# Shaping a nanobody against bacterial ribonuclease H

The target, bacterial ribonuclease H: MVTATMAGKKEVFIYTDGSCLGNPGPGGYGAVLKYGKHQKELKGGFHLTTNNRMELMAAIVALESLNQACKVELWTDSQYVRQGITQWIDNWRENAWRTSQKKPVKNVDLWQRLDAASSKHHIRWHWVKGHSGHPENERCDELAREAASSPTREDQGFKSDSPT

The starting nanobody: EVQLVESGGGVVQPGRSLRLSCAASGFSISDYPMHWVRQAPGKGLEWIGNINVFGKTYYNPSLKSLVTISRDDSTNTLYLQMNSLRAEDTAIYYCARGDTGFFNGYFDPLEVSWGKGTLVTVSS

The site centres on a target loop running from L66 to A69. Around it lie the helix residues E64, S65 and K120, the loop residues K10 and H121, and a strand surface carrying V12, L33, Y35, H38 and K40. The nanobody meets this site mainly through two of its binding loops, CDR2 and CDR3.

All structures here are computed, and each verdict on binding is a prediction drawn from the modelled interface, not a measurement. Residues are numbered sequentially along each chain, without an antibody scheme. Every mutant is built on and compared with the current lead, initially the starting nanobody.

## CDR2 beside the central loop

Does V53L disrupt the predicted association with the target? Yes, it does. In CDR2, V53 makes a backbone-to-backbone hydrogen bond with target N67 and rests against Q68. The leucine mutant has no reliable placement, so a poor fit for the longer side chain is only an inference.

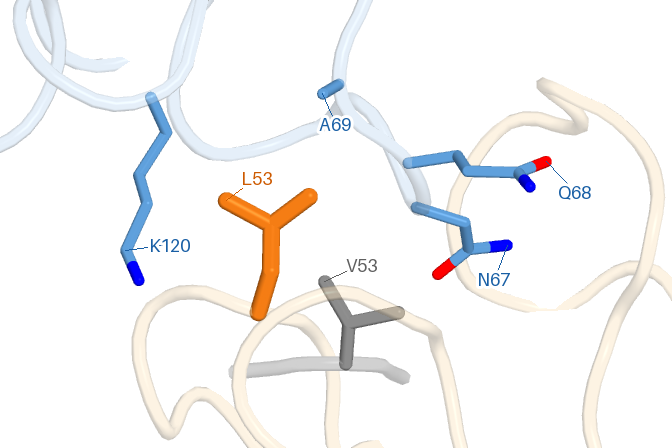
V53L near target N67, Q68, A69 and K120, with the old side chain gray, the new one orange and target residues blue. These views use one predicted model apiece and draw its polar contacts as dashes; the text follows the consensus of the predictions, so the two can differ.

Is N52F+K56R predicted to bind more strongly or more weakly than the current lead? More weakly. Binder N52 lies against target N67, while K56, also in CDR2, has no consistent partner. An aromatic ring may be too bulky at 52, but the mutant's pose is uncertain and either substitution could be responsible.

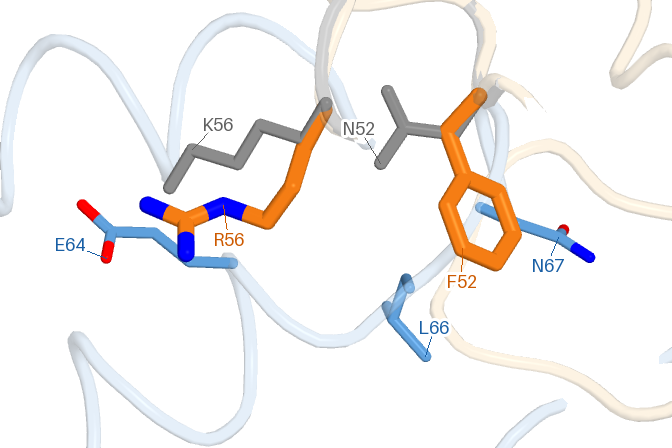
N52F+K56R laid onto the earlier design's pose, with target E64, L66 and N67.

## CDR3 on the strands, and its CDR2 neighbours

Does F102E leave predicted binding increased, decreased or unchanged? Decreased. In CDR3, F102 nestles against target V12, L33, Y35 and H38, and its backbone hydrogen-bonds to that of N67. The mutant cannot be placed reliably; a likely reason is that this largely nonpolar patch offers glutamate little compensation for shedding its water.

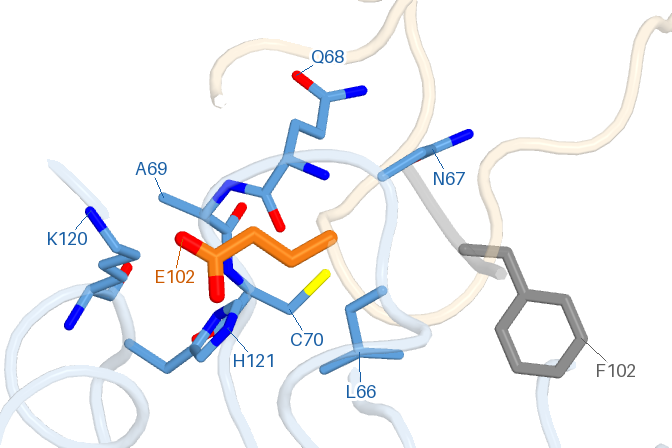
F102E laid onto the earlier design's pose, with target L66 through C70, K120 and H121.

Is G101S+F102Y better, worse or tied in predicted binding? Worse. Binder G101 only grazes target Y35, N67 and Q68, beside the strand contacts of F102. Both substitutions add a hydroxyl, and serine also restricts a flexible backbone. Either effect could hurt, and there is no dependable pose to tell them apart.

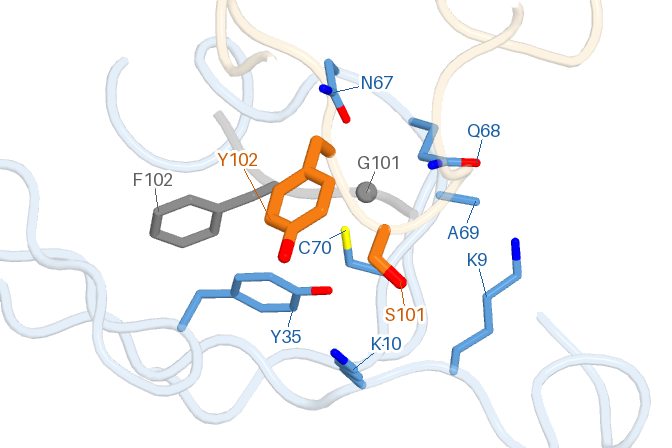
G101S+F102Y laid onto the earlier design's pose, with target residues including K10, Y35, N67 and Q68.

Would T100A+Y106I lose grip on the target? No, its predicted grip stays about the same, and the current lead is kept. In CDR3, T100 brushes target Y35 and Q68, while Y106 touches and hydrogen-bonds to target H38. Neither replacement holds a steady contact. Binder F102 also loses target L33 and H38, but binder F103 picks up L33 and L66, which may offset the losses.

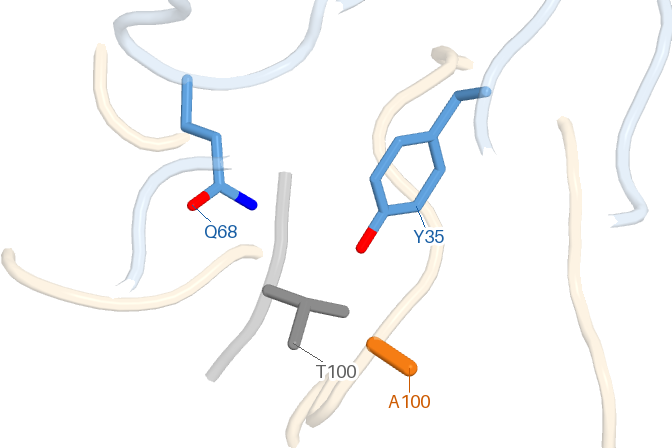
T100A with target Y35 and Q68.

Does F54L+F103L disrupt the modelled association? Yes, it weakens it. F54 in CDR2 sits against target Q68, K120 and H121. F103 in CDR3 leans on target K40 and hydrogen-bonds to N67 through its backbone. Leucine is hydrophobic but lacks a ring's broad face, which may matter at either position; the mutant's own contacts remain unresolved.

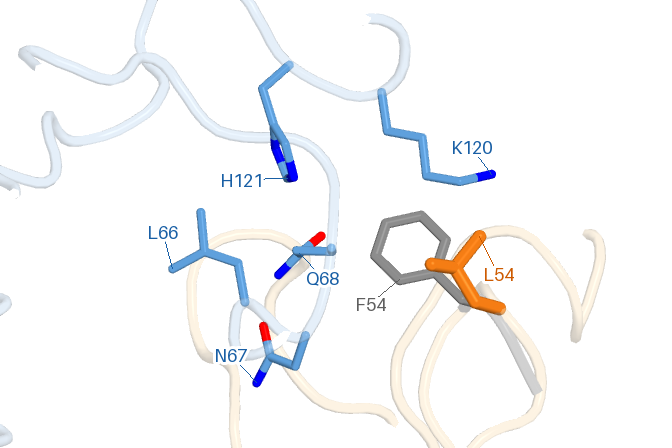
F54L laid onto the earlier design's pose, with target L66, N67, Q68, K120 and H121.

Which better describes G98D+F102P, a stronger predicted binder or a weaker one? A stronger one, and it becomes the current lead. Proline at 102 keeps target V12, Y35 and the backbone bond to N67, trading L33 and H38 for K10, L66, Q68 and C70. Binder F103 gains target L33, K34 and Y35. Earlier in CDR3, D98 lightly touches target N67, where glycine had no steady contact.

A compact residue at 102 may let the loop settle differently and leave room for its aromatic neighbour, though the gain belongs to the two substitutions together.

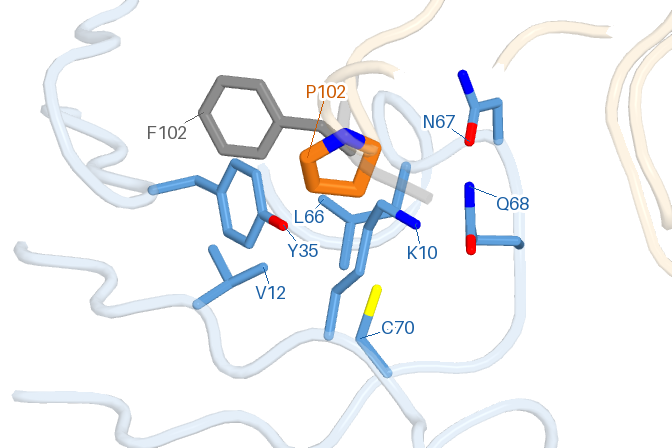
F102P with target K10, V12, Y35, L66, N67, Q68 and C70.

## Around target N67 and the flanking helices

Is predicted binding increased, decreased or unchanged by V53L+E111W? Decreased. L53 retains valine's contacts with target N67 and Q68, and CDR3 position 111 has no lasting contact before or after. The differences appear elsewhere: binder G101 gains a backbone hydrogen bond to target N67 and F103 reaches target V12, while binder N104 loses a hydrogen bond to the target's S65 backbone. That loss may contribute, but the contacts give no clear explanation.

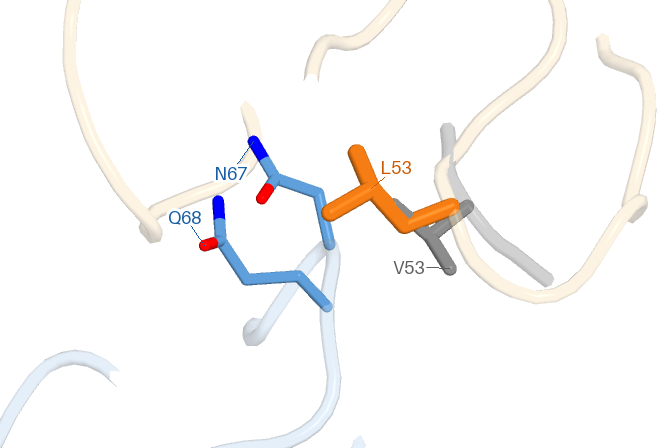
V53L with target N67 and Q68.

Does F54L+N104Y come out better, worse or tied? Far worse in predicted binding, with no trustworthy pose. In the current lead, F54 spans target N67, Q68, A69, K120 and H121. N104 in CDR3 hydrogen-bonds to the backbone of target E64 and S65, lies against S65 and N67, and bonds to K40 through its own backbone. Tyrosine probably cannot copy the short amide's geometry, though losing the ring at 54 may also be costly.

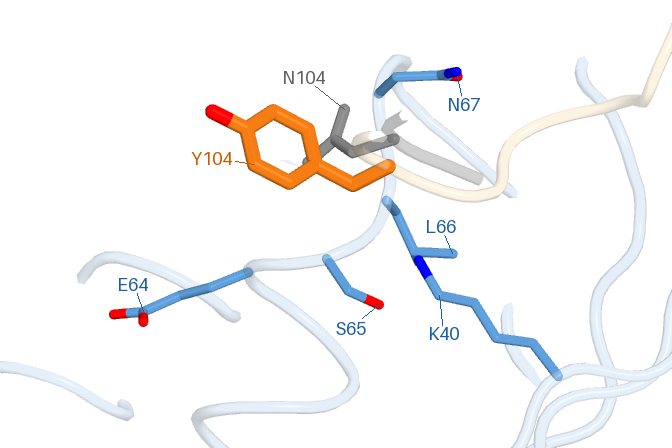
N104Y with target K40 and E64 through N67.

Would F54D+N104Y lose grip on the target? Yes, its predicted grip loosens sharply. The same contacts are at stake, and now a short, charged side chain replaces the ring at 54. Aspartate could in principle pair with target K120, but no convincing arrangement emerges. With N104Y present again, the effect of F54D cannot be separated out.

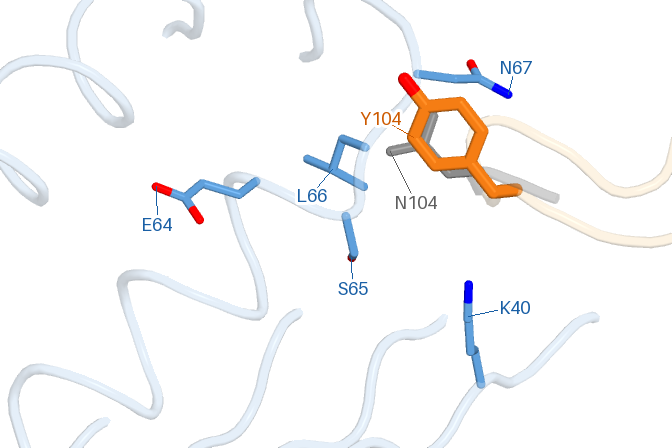
N104Y beside target K40, E64, S65, L66 and N67.

Does D31Y disrupt association? Yes, severely, according to the prediction. D31 lies in CDR1 and has no sustained contact with the target, yet the tyrosine mutant cannot be positioned with confidence. The substitution trades a negative charge for a large ring, but the contacts do not explain the result.

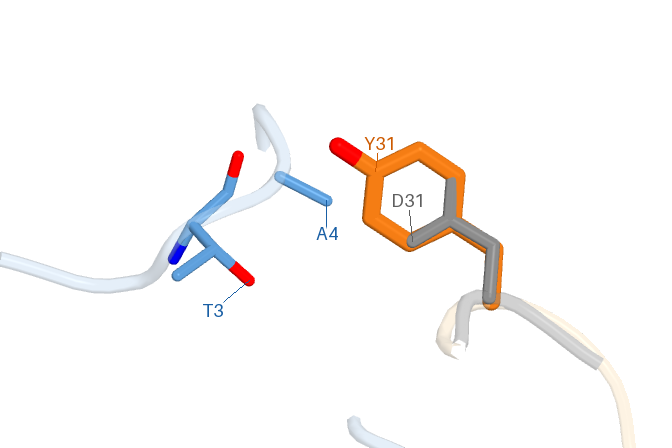
D31Y laid onto the earlier design's pose, with target T3 and A4.

Is N52L expected to be a stronger or a weaker binder than the current lead? A much weaker one, with no settled pose. Leucine is close to asparagine in size but has no polar amide. Since N52 sits against target N67, this single substitution suggests that polarity matters here, beyond any limit on bulk.

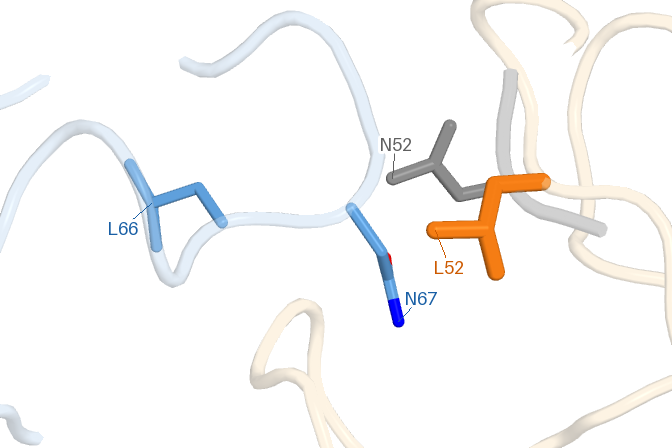
N52L with target L66 and N67.

Does V53H+N104Y increase predicted binding, decrease it or leave it unchanged? It decreases it greatly. Binder V53 holds target N67 and Q68, while N104 ties CDR3 to the backbone of target E64 and S65. Larger rings could disturb both attachments, but the mutant's placement is too uncertain to apportion blame.

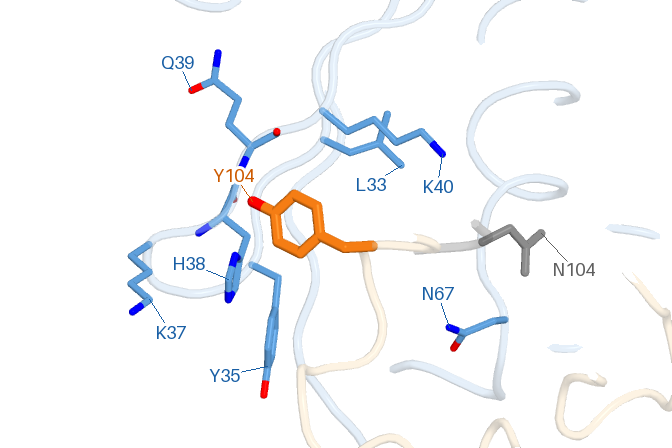
N104Y laid onto the earlier design's pose, with target residues including L33, Y35, H38, K40 and N67.

## The CDR3 tip and nearby side chains

Is P102V better, worse or a tie? Better in predicted binding, and it takes over as the current lead. Valine keeps target K10, Y35 and the backbone bond to N67, but gives up V12, L66, Q68 and C70. Binder F103 also loses target K34, Y35 and H38, while binder G101 gains backbone hydrogen bonds to target N67 and Q68.

Releasing proline's constraint may let the neighbouring backbone align better with the target. A shorter list of contacts need not mean a weaker predicted interface.

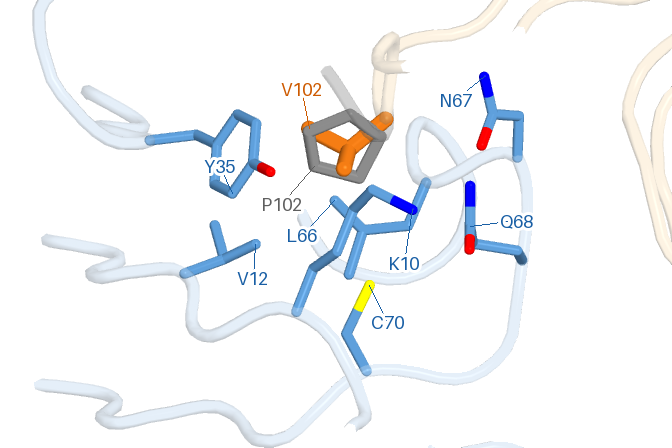
P102V with target K10, V12, Y35, L66, N67, Q68 and C70.

Would F54V+F103N lose its hold on the target? Yes, the modelled grip is far looser. Binder F54 covers target N67 through A69, K120 and H121, and F103 now rests on target L33, K40 and L66. Replacing both rings with smaller side chains, one of them polar, plausibly removes too much packing surface, although no reliable pose confirms it.

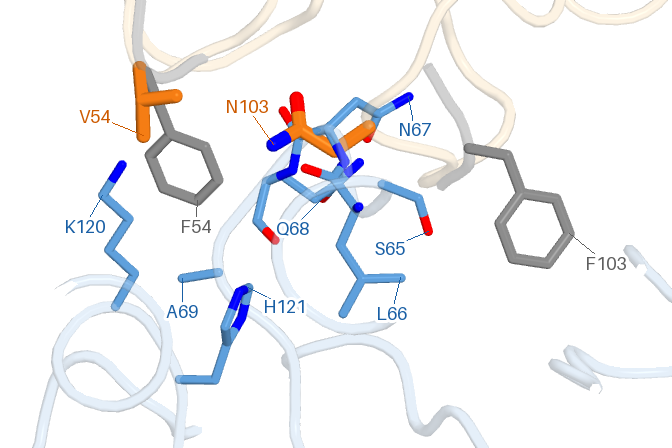
F54V+F103N laid onto the earlier design's pose, with target S65 through A69, K120 and H121.

Does N52Y+V102Y disrupt the predicted association? Yes, heavily. N52 adjoins target N67, and V102 fits against target K10 and Y35. The new contacts cannot be assigned, but tyrosine may crowd either spot. That would agree with the earlier pairs containing N52F and F102Y, though neither isolates the cause.

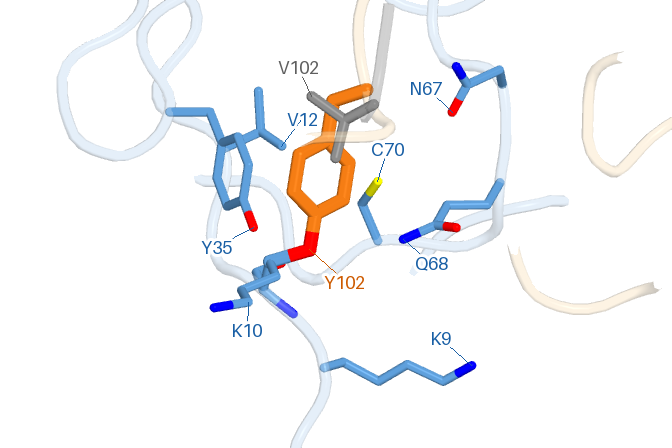
V102Y with target residues including K10, V12, Y35 and N67.

Is T100G+V102I a stronger or a weaker predicted binder? A stronger one, and both substitutions are carried forward. Isoleucine preserves valine's contacts and also reaches target V12. Glycine at 100, like threonine, only skims target K10 and Y35. Binder G101 gains a backbone hydrogen bond to target K10 and loses the one to N67, and binder F54 lets go of target A69. The extra carbon at 102 and a freer backbone at 100 could each contribute.

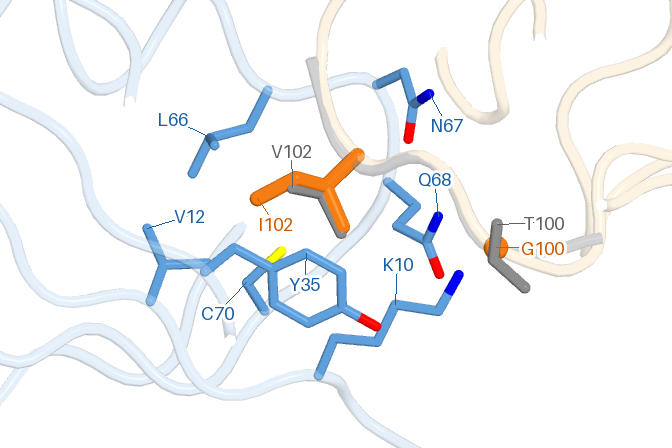
T100G+V102I with target K10, V12, Y35, L66, N67, Q68 and C70.

## The whole interface

The best design in the series carries G98D+T100G+F102I relative to the start. Its predicted binding is far better, and its interface is modelled with moderate confidence.

Its sequence: EVQLVESGGGVVQPGRSLRLSCAASGFSISDYPMHWVRQAPGKGLEWIGNINVFGKTYYNPSLKSLVTISRDDSTNTLYLQMNSLRAEDTAIYYCARDDGGIFNGYFDPLEVSWGKGTLVTVSS

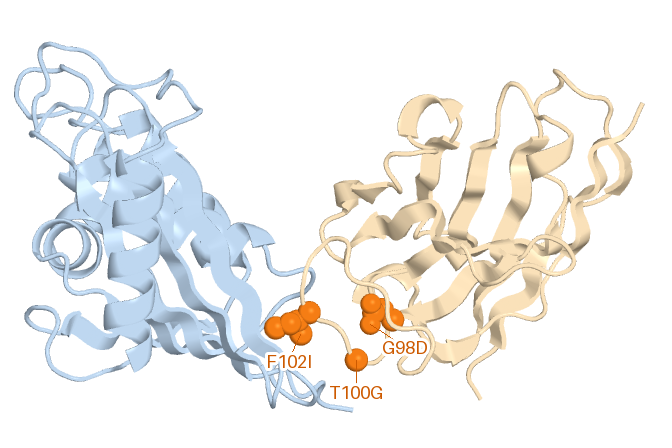
The final complex, with the target pale blue, the binder pale orange and side chains that differ from the start as orange spheres.

The predictions favor a binder that surrounds target N67. Binder P33, N52, V53, F54 and N104 lie against it, while the backbones of V53, I102 and F103 hydrogen-bond to it. At 102, with D98 in place, they favor a branched aliphatic side chain facing target K10, V12 and Y35: valine outranks proline, and isoleucine paired with G100 ranks higher again. Alongside, the backbones of binder D99 and G101 engage target K10.

Elsewhere they favor keeping a small polar amide at 52, valine at 53, and asparagine at 104 for the backbone of target E64 and S65. Phenylalanine appears to suit 54, against target Q68, K120 and H121, and 103, against target L33, K40 and L66. The evidence for 54, 103 and 104 comes only from paired substitutions.

The predictions argue against glutamate at 102, leucine at 52 or 53, and combinations that put tyrosine at 102 or 104 or remove the rings at 54 and 103. They also disfavor tyrosine at 31, so a position without steady target contact is not automatically free to change.